Researcher: How does a small binder grip a site where exposed nonpolar side chains on helices lie beside charged loops? It has to cover the former without stranding the latter. The target is the anti-sigma B factor antagonist from Pseudidiomarina aestuarii.

Target sequence: MAATATWSPQEDATVIALSGPLDRNSVPALWQERAKWLAGEGDLTLHLADVEKVDSAGVALLIQAQKILKQQRRTLKLQQANRQLRAIVEVSGVADLLNFND

Starting 65-residue minibinder: SVSYFAFRKDGFSFLIEKDDDGEYFALVYNRKTKKVLVVEIKEDVDPNSEELKKEAFEKYKKAVQ

Folding the sequences together gives this model.
């Protein structure tokens, strides 16, 4: 069975922690629940410390989430992105579409 | 996942990767519109071939229409 991505609210209501892989296998299910983890008002922080495995499908999910929030005049902030995620962003040239806020 | 190669063509940026099941997929970024999409690629195509680059672009165009 493929590992799944999970999301959990944090004590800070503006922060959602993601856990597990953020890749082509896990992204579809996580994306289907986006209304839940993108819910609320104001800026949203995704805490990525427990996300190890990343591919470009994971990066695309983050970009699409940022686009949804931007249409609502909100900002997506990414905390504790690992080296793999940052490398994909740099190589693919999409760095200006994301906000790394450590 | 492991990145196989990245390239730019006609204002687009591509990153081709192979997933855990051995299938190729591409992140396609339109630098003008800032639109990004991930598309599936046929697994029997050379990842550094002009055929794969064309397929990635054609699938992107379908997906954004």
């Amino acid at each position: 069975m493929a590992a799944t991505a999970t999301w959990s609210p944090q004590e800070d209501a503006t922060v959602i922690a993601l856990s597990g892989p953020l890749d082509r296998n896990s992204v579809p299910a996580l994306w289907q629940e986006r209304a839940k983890w993108l819910a609320g008002e104001g800026d949203l922080t995704l805490h990525l410390a427990d996300v190890e495995k990343v591919d470009s499908a994971g990066v695309a999910l983050l970009i699409q989430a940022q686009k949804i929030l931007k249409q609502q005049r909100r900002t997506l902030k990414l905390q504790q992105a690992n080296r793999q995620l940052r490398a994909i962003v740099e190589v693919s040239g999409v760095a200006d579409l994301l906000n790394f806020n450590d | 996942s492991v990145s196989y190669f990245a390239f730019r063509k006609d204002g687009f940026s591509f990153l081709i990767e192979k997933d855990d099941d051995g299938e190729y997929f591409a992140l396609v970024y339109n630098r003008k519109t800032k639109k990004v999409l991930v598309v599936e690629i046929k697994e029997d195509v050379d990842p550094n071939s002009e055929e794969l680059k064309k397929e990635a672009f054609e699938k992107y165009k379908k997906a954004v229409q």

Modeller: It presents a β-sheet to that surface. All structures and outcomes here are computed, and none comes from an assay.

Researcher: Take the binder mutations Glu40→Ala + Val45→Ile. Glu40 forms a salt bridge with target Arg24, while Val45, in a loop, has no steady contact.

Modeller: This variant comes out behind in the prediction, with no reliable pose. Alanine cannot pair with arginine, but either mutation could be responsible.

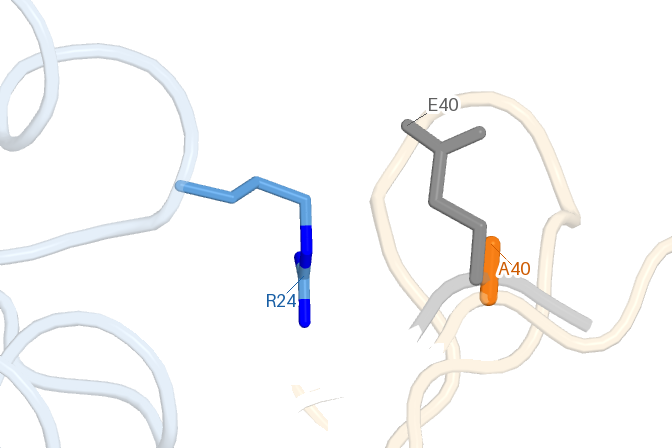
Glu40→Ala near target Arg24, with the old side chain gray, the new one orange and target residues blue. Each close-up shows one of several predicted models, with close polar atoms joined by dashes; some don't hold up in repeat predictions, and the text doesn't count them.

Researcher: What about Lys35→Gln + Val36→Trp, on the fourth strand? Lys35 grazes target Lys67. Val36 rests on target Ile63 and makes a backbone hydrogen bond to Gln64.

Modeller: The prediction puts it behind, and its placement is uncertain. Tryptophan may be too bulky against that helix.

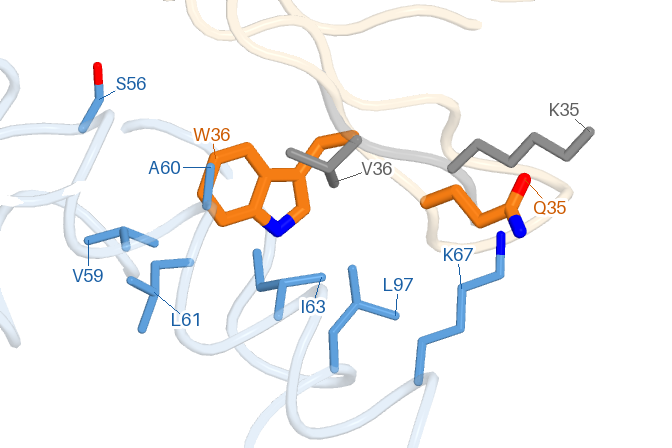
Val36→Trp + Lys35→Gln laid onto the parent's pose, near target Ala60, Ile63 and Lys67.

Researcher: And Ser13→Tyr + Leu27→Ser? On neighbouring strands, Ser13 brushes target Ser92 and Leu27 lies against target Ser56.

Modeller: It falls far behind, without a convincing pose. Serine may leave a gap mid-sheet, or tyrosine may crowd the edge.

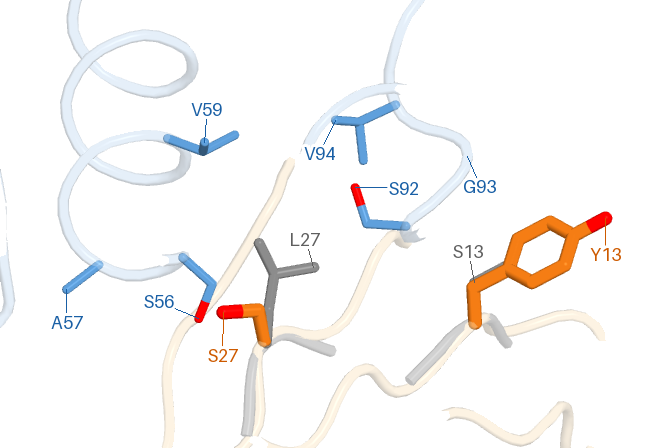
Leu27→Ser + Ser13→Tyr laid onto the parent's pose, near target Ser56, Val59 and Ser92.

Researcher: Glu17, on the second strand, sits against target Asp55 despite their like charges, and hydrogen-bonds to the backbone and side chain of Ser56. Loop residue Arg31 just reaches target Gly93. How does Glu17→Leu + Arg31→Met fare?

Modeller: It comes out behind, with no dependable pose. Leucine removes the repulsion but cannot make those hydrogen bonds, which may matter more.

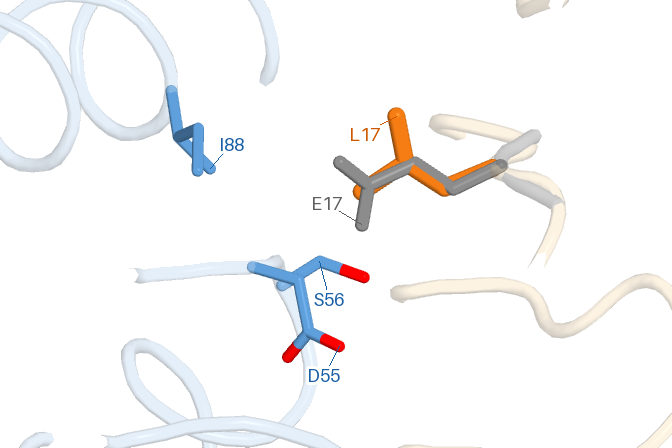
Glu17→Leu laid onto the parent's pose, near target Asp55 and Ser56.

Researcher: What of Leu27→Met + Lys35→Asn, replacing the leucine on target Ser56 and the lysine beside target Lys67?

Modeller: This one comes out ahead and becomes the parent sequence. Met27 reaches target Val59 and Ala60 as well as Ser56, and Asn35 hydrogen-bonds to target Lys67. Binder Val38 also settles on target Ala57. A longer, flexible side chain and one less positive charge near a lysine could both help.

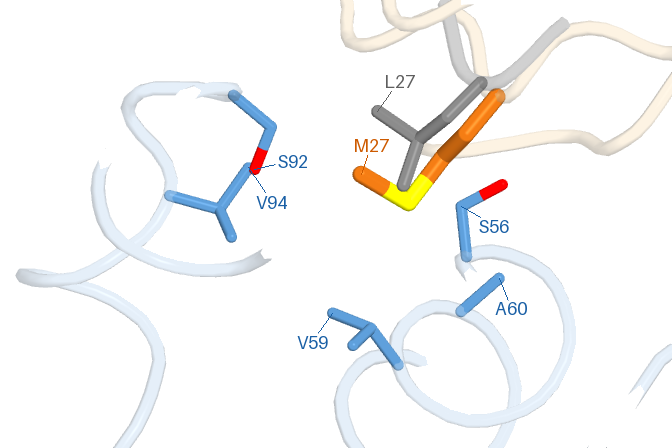
Leu27→Met near target Ser56, Val59 and Ala60.

Researcher: Consider Glu17→Arg + Phe25→Tyr. Glu17 bonds to target Ser56, and Phe25, on the third strand, lies across target Arg24 and Asp55.

Modeller: The prediction places it far behind and finds no trustworthy pose. Arginine could complement Asp55, but it cannot accept hydrogen bonds as glutamate does. Tyrosine's added hydroxyl may also interfere.

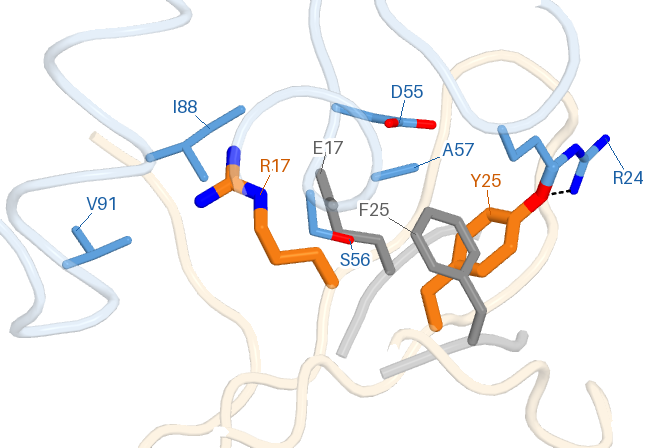
Glu17→Arg + Phe25→Tyr near target Arg24, Asp55 and Ser56.

Researcher: And Glu17→Tyr + Glu40→Val, replacing the partners of target Ser56 and Arg24?

Modeller: That ends up far behind, with its docking unresolved. A ring probably fits poorly beside Ser56, and valine cannot form the salt bridge.

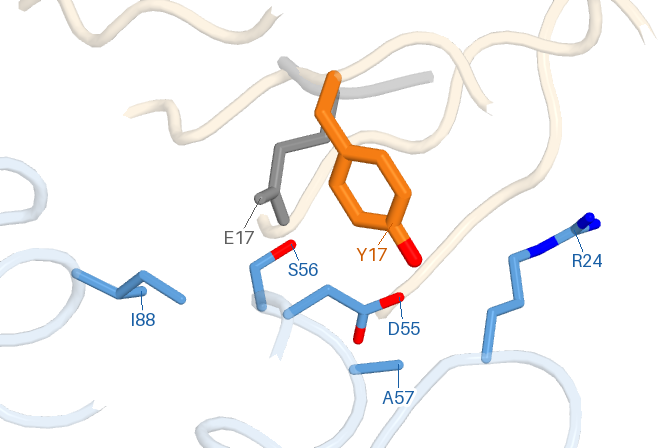
Glu17→Tyr laid onto the parent's pose, near target Arg24, Asp55 and Ser56.

Researcher: How about Glu17→Thr + Tyr29→Met? Glu17 holds target Ser56, while Tyr29, on the third strand, covers target Val94 and Leu97.

Modeller: It comes out far behind, again lacking a reliable pose. Threonine can hydrogen-bond, but its branch may hinder the geometry, and methionine may cover the nonpolar patch less well.

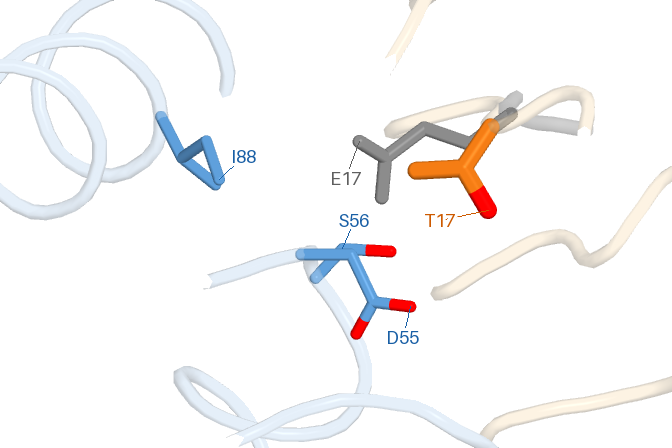
Glu17→Thr laid onto the parent's pose, near target Asp55 and Ser56.

Researcher: Loop residue Asp20 pairs with target Lys53, near the acidic Asp23, and Val38 touches target Ala57. What does Asp20→Arg + Val38→Tyr do?

Modeller: It trails the parent sequence, and no pose is convincing. Arginine would face a like charge in Lys53, and tyrosine may lack room against the helix.

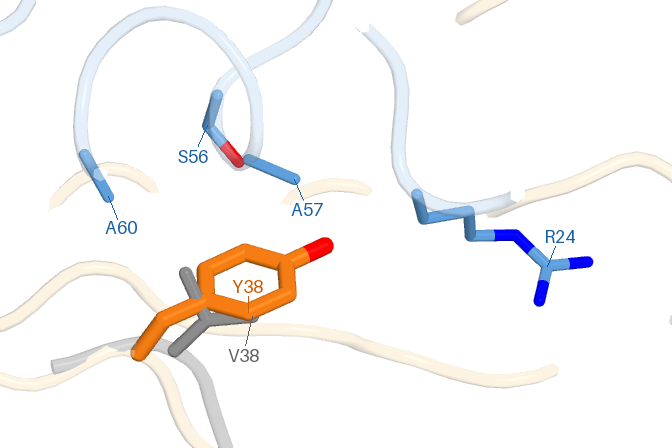
Val38→Tyr near target Arg24, Ala57 and Ala60.

Researcher: And Ser13→Asn + Lys34→Glu? Ser13 skims target Ser92, and Lys34, on the fourth strand, leans on target Leu97.

Modeller: It comes out ahead in the prediction, so both mutations carry forward. Asn13 hydrogen-bonds to the backbone of target Ser92. Glu34 lies against target Lys67 and forms a salt bridge with Lys70. Binder Tyr29 gains target Ile63, though Val36 loses its backbone bond. Either new polar pairing could explain the gain.

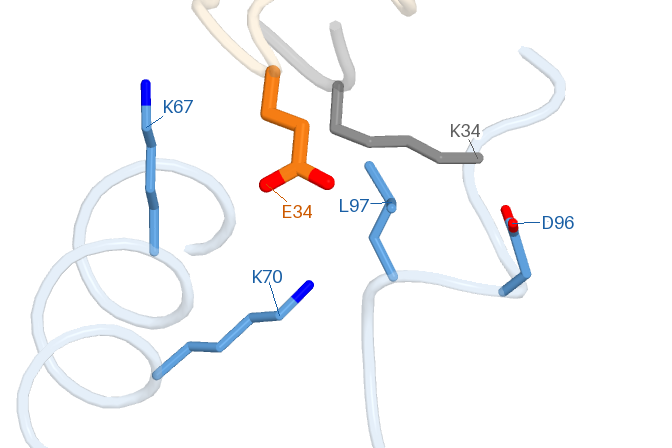
Lys34→Glu near target Lys67, Lys70 and Leu97.

Researcher: What about Asp20→Glu + Tyr29→Leu? Asp20 pairs with target Lys53, and Tyr29 now spans target Ile63, Val94 and Leu97.

Modeller: It comes out about level, so the parent sequence stays. Glu20 keeps the salt bridge, and Leu29 keeps Val94 and Leu97 but misses Ile63. The mutations may be harmless, or may offset each other.

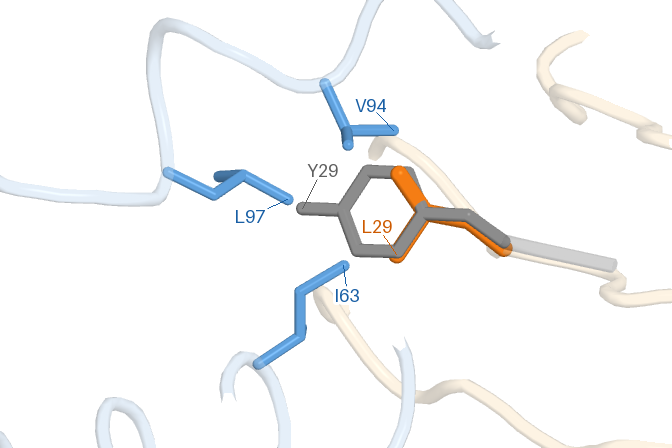
Tyr29→Leu near target Ile63, Val94 and Leu97.

Researcher: And Glu40→Ala + Gln65→Asp? Glu40 still pairs with target Arg24, and the terminal Gln65 has no regular partner.

Modeller: The prediction is essentially unchanged. Ala40 hardly reaches Arg24, and Asp65 stays off the interface. That salt bridge seems dispensable in this parent, perhaps because binder Asp19 also pairs with Arg24.

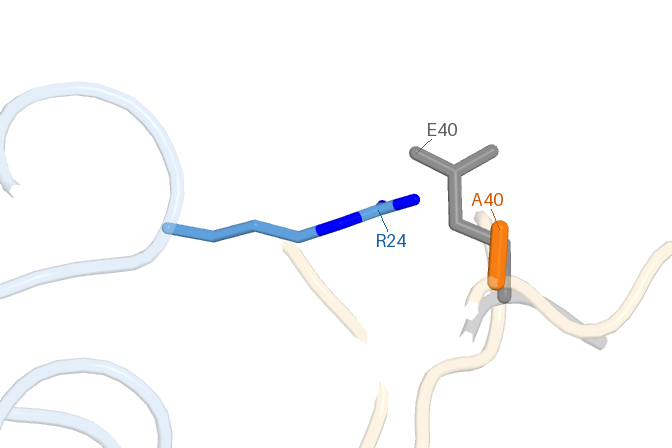
Glu40→Ala near target Arg24.

Researcher: How does Tyr4→Arg + Met27→Phe compare? Tyr4, on the first strand, touches target Ile88, and Met27 covers target Ser56, Val59 and Ala60.

Modeller: They finish roughly even. Arg4 still touches Ile88, and Phe27 extends to target Ile63, Ser92 and Val94. However, binder Leu15 loses Ser92 and Tyr29 loses Ile63, so the ring may simply take over its neighbours' contacts.

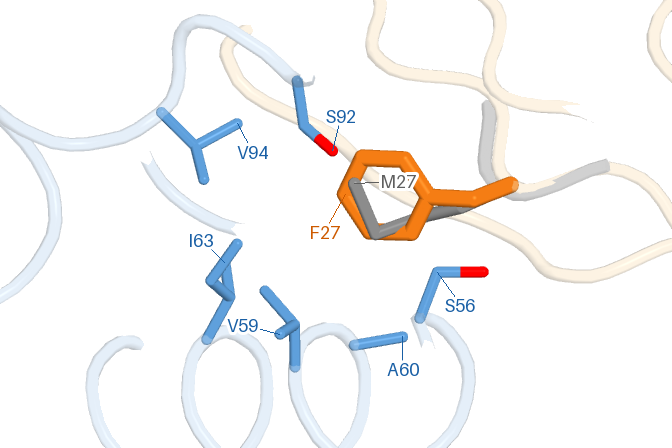
Met27→Phe near target Ser56, Val59, Ala60, Ile63, Ser92 and Val94.

Researcher: What of Glu17→Ser + Asp19→Glu, changing the hydrogen-bond partner of target Ser56 and a salt-bridge partner of target Arg24?

Modeller: It draws about level and is not kept. Ser17 preserves the bonds to Ser56. Glu19 switches to target Lys53, near the acidic Asp23 and Asp55, while binder Asp20 loses Lys53. This suggests position 17 needs well-placed hydrogen bonds more than charge.

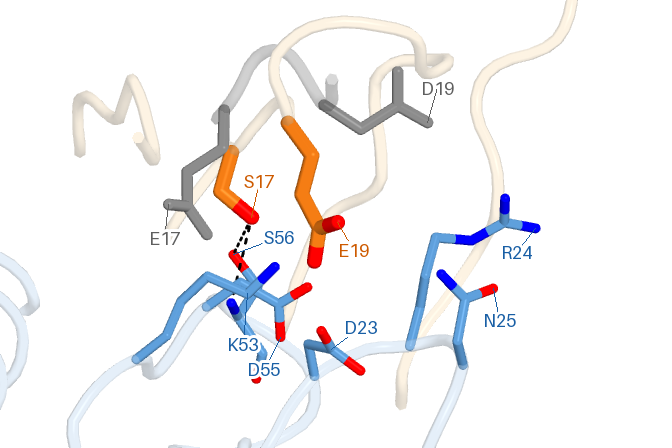
Glu17→Ser + Asp19→Glu near target Arg24, Lys53, Asp55 and Ser56.

Researcher: And Asp20→Glu + Lys59→Ala? Asp20 pairs with target Lys53, while Lys59, in the binder's helix, has no steady target contact.

Modeller: This variant comes out ahead and is the new parent sequence. Glu20 retains the salt bridge, and Ala59 remains off the interface. The contacts don't explain the gain, though alanine may stabilize the binder's helix.

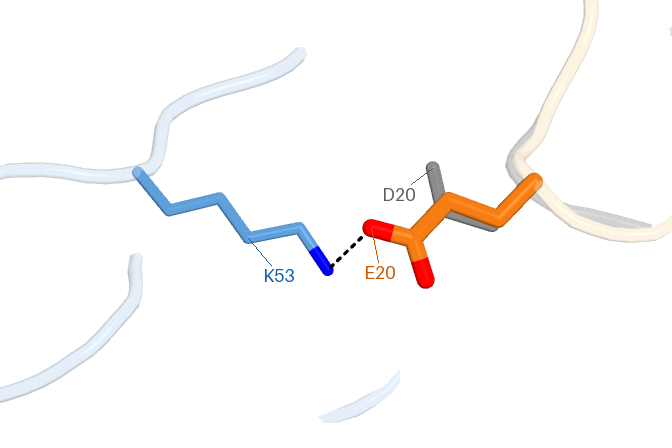
Asp20→Glu near target Lys53.

Researcher: What about Tyr60→Val + Ala63→Tyr, also in the binder's helix, where neither residue consistently touches the target?

Modeller: The prediction puts it behind. Neither replacement engages the target, so the cost may lie in the binder's own packing.

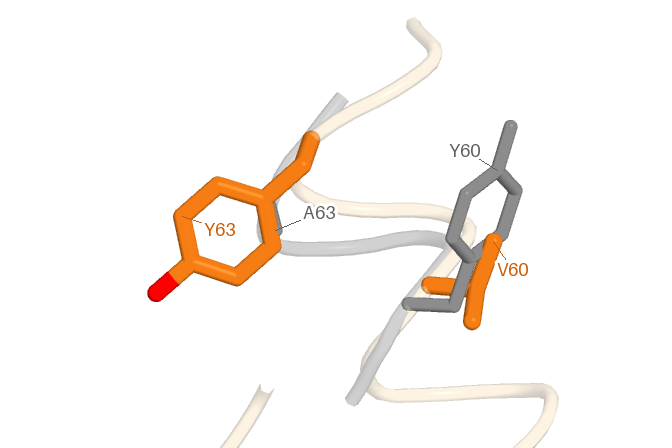
Tyr60→Val + Ala63→Tyr, with no target residue close enough to draw.

Researcher: And Ala26→Val + Tyr29→Leu? Ala26, on the third strand, has no steady contact, and Tyr29 covers target Ile63, Val94 and Leu97.

Modeller: It comes out behind. Leu29 again misses Ile63, and Val26 finds no target partner. Binder Glu17 and Phe25 lose some packing on target Ser56 and Asp55, respectively. Since leucine featured in a level variant earlier, valine may be disturbing the sheet, but that is not isolated.

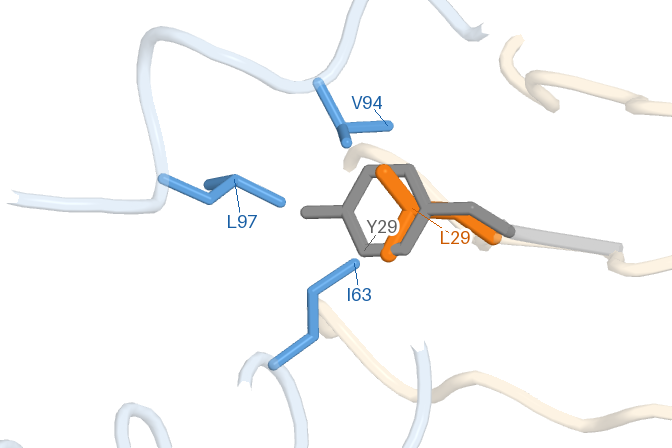
Tyr29→Leu near target Ile63, Val94 and Leu97.

Researcher: Which design is best overall?

Modeller: The one carrying Ser13→Asn + Asp20→Glu + Leu27→Met + Lys34→Glu + Lys35→Asn + Lys59→Ala. It comes out far ahead of the start in the prediction, with a confidently modelled interface.

Final sequence: SVSYFAFRKDGFNFLIEKDEDGEYFAMVYNRKTENVLVVEIKEDVDPNSEELKKEAFEAYKKAVQ

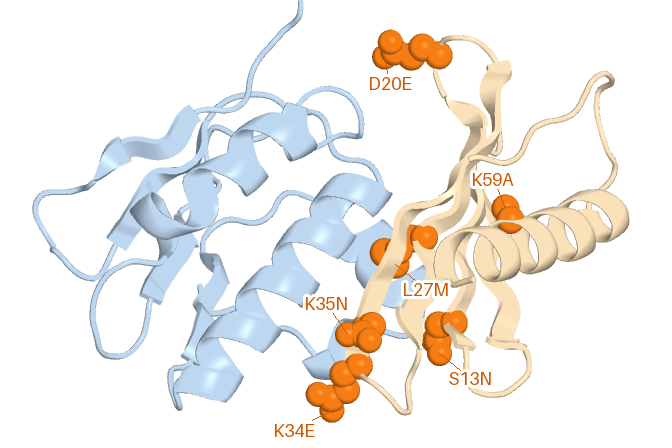
The final complex, with the target pale blue, the binder pale orange and side chains that differ from the start as orange spheres.

Researcher: What does this target want from a binder?

Modeller: The predictions favor a nonpolar centre with a polar rim, though paired mutations leave individual credit uncertain. In the centre, binder Met27 or a similar large side chain covers target Val59 and Ala60, Tyr29 covers Ile63, Val94 and Leu97, and Leu15 meets Ile88. Compact valines at binder positions 36 and 38 sit against the target helix.

At the rim, they favor glutamate or serine at binder position 17 to hydrogen-bond with target Ser56, and Phe25 across target Arg24 and Asp55. Acids at binder positions 19, 20 and 34 face target Arg24, Lys53 and Lys70, while the acid at 40 seems less essential. Asparagines at 13 and 35 bond to the target's Ser92 backbone and Lys67.

They disfavor variants with large rings at binder positions 13, 36 or 38, serine at 27, arginine at 20, or a bulky or branched replacement at 17. Changes off the interface also call for care, since they can shift the prediction in either direction.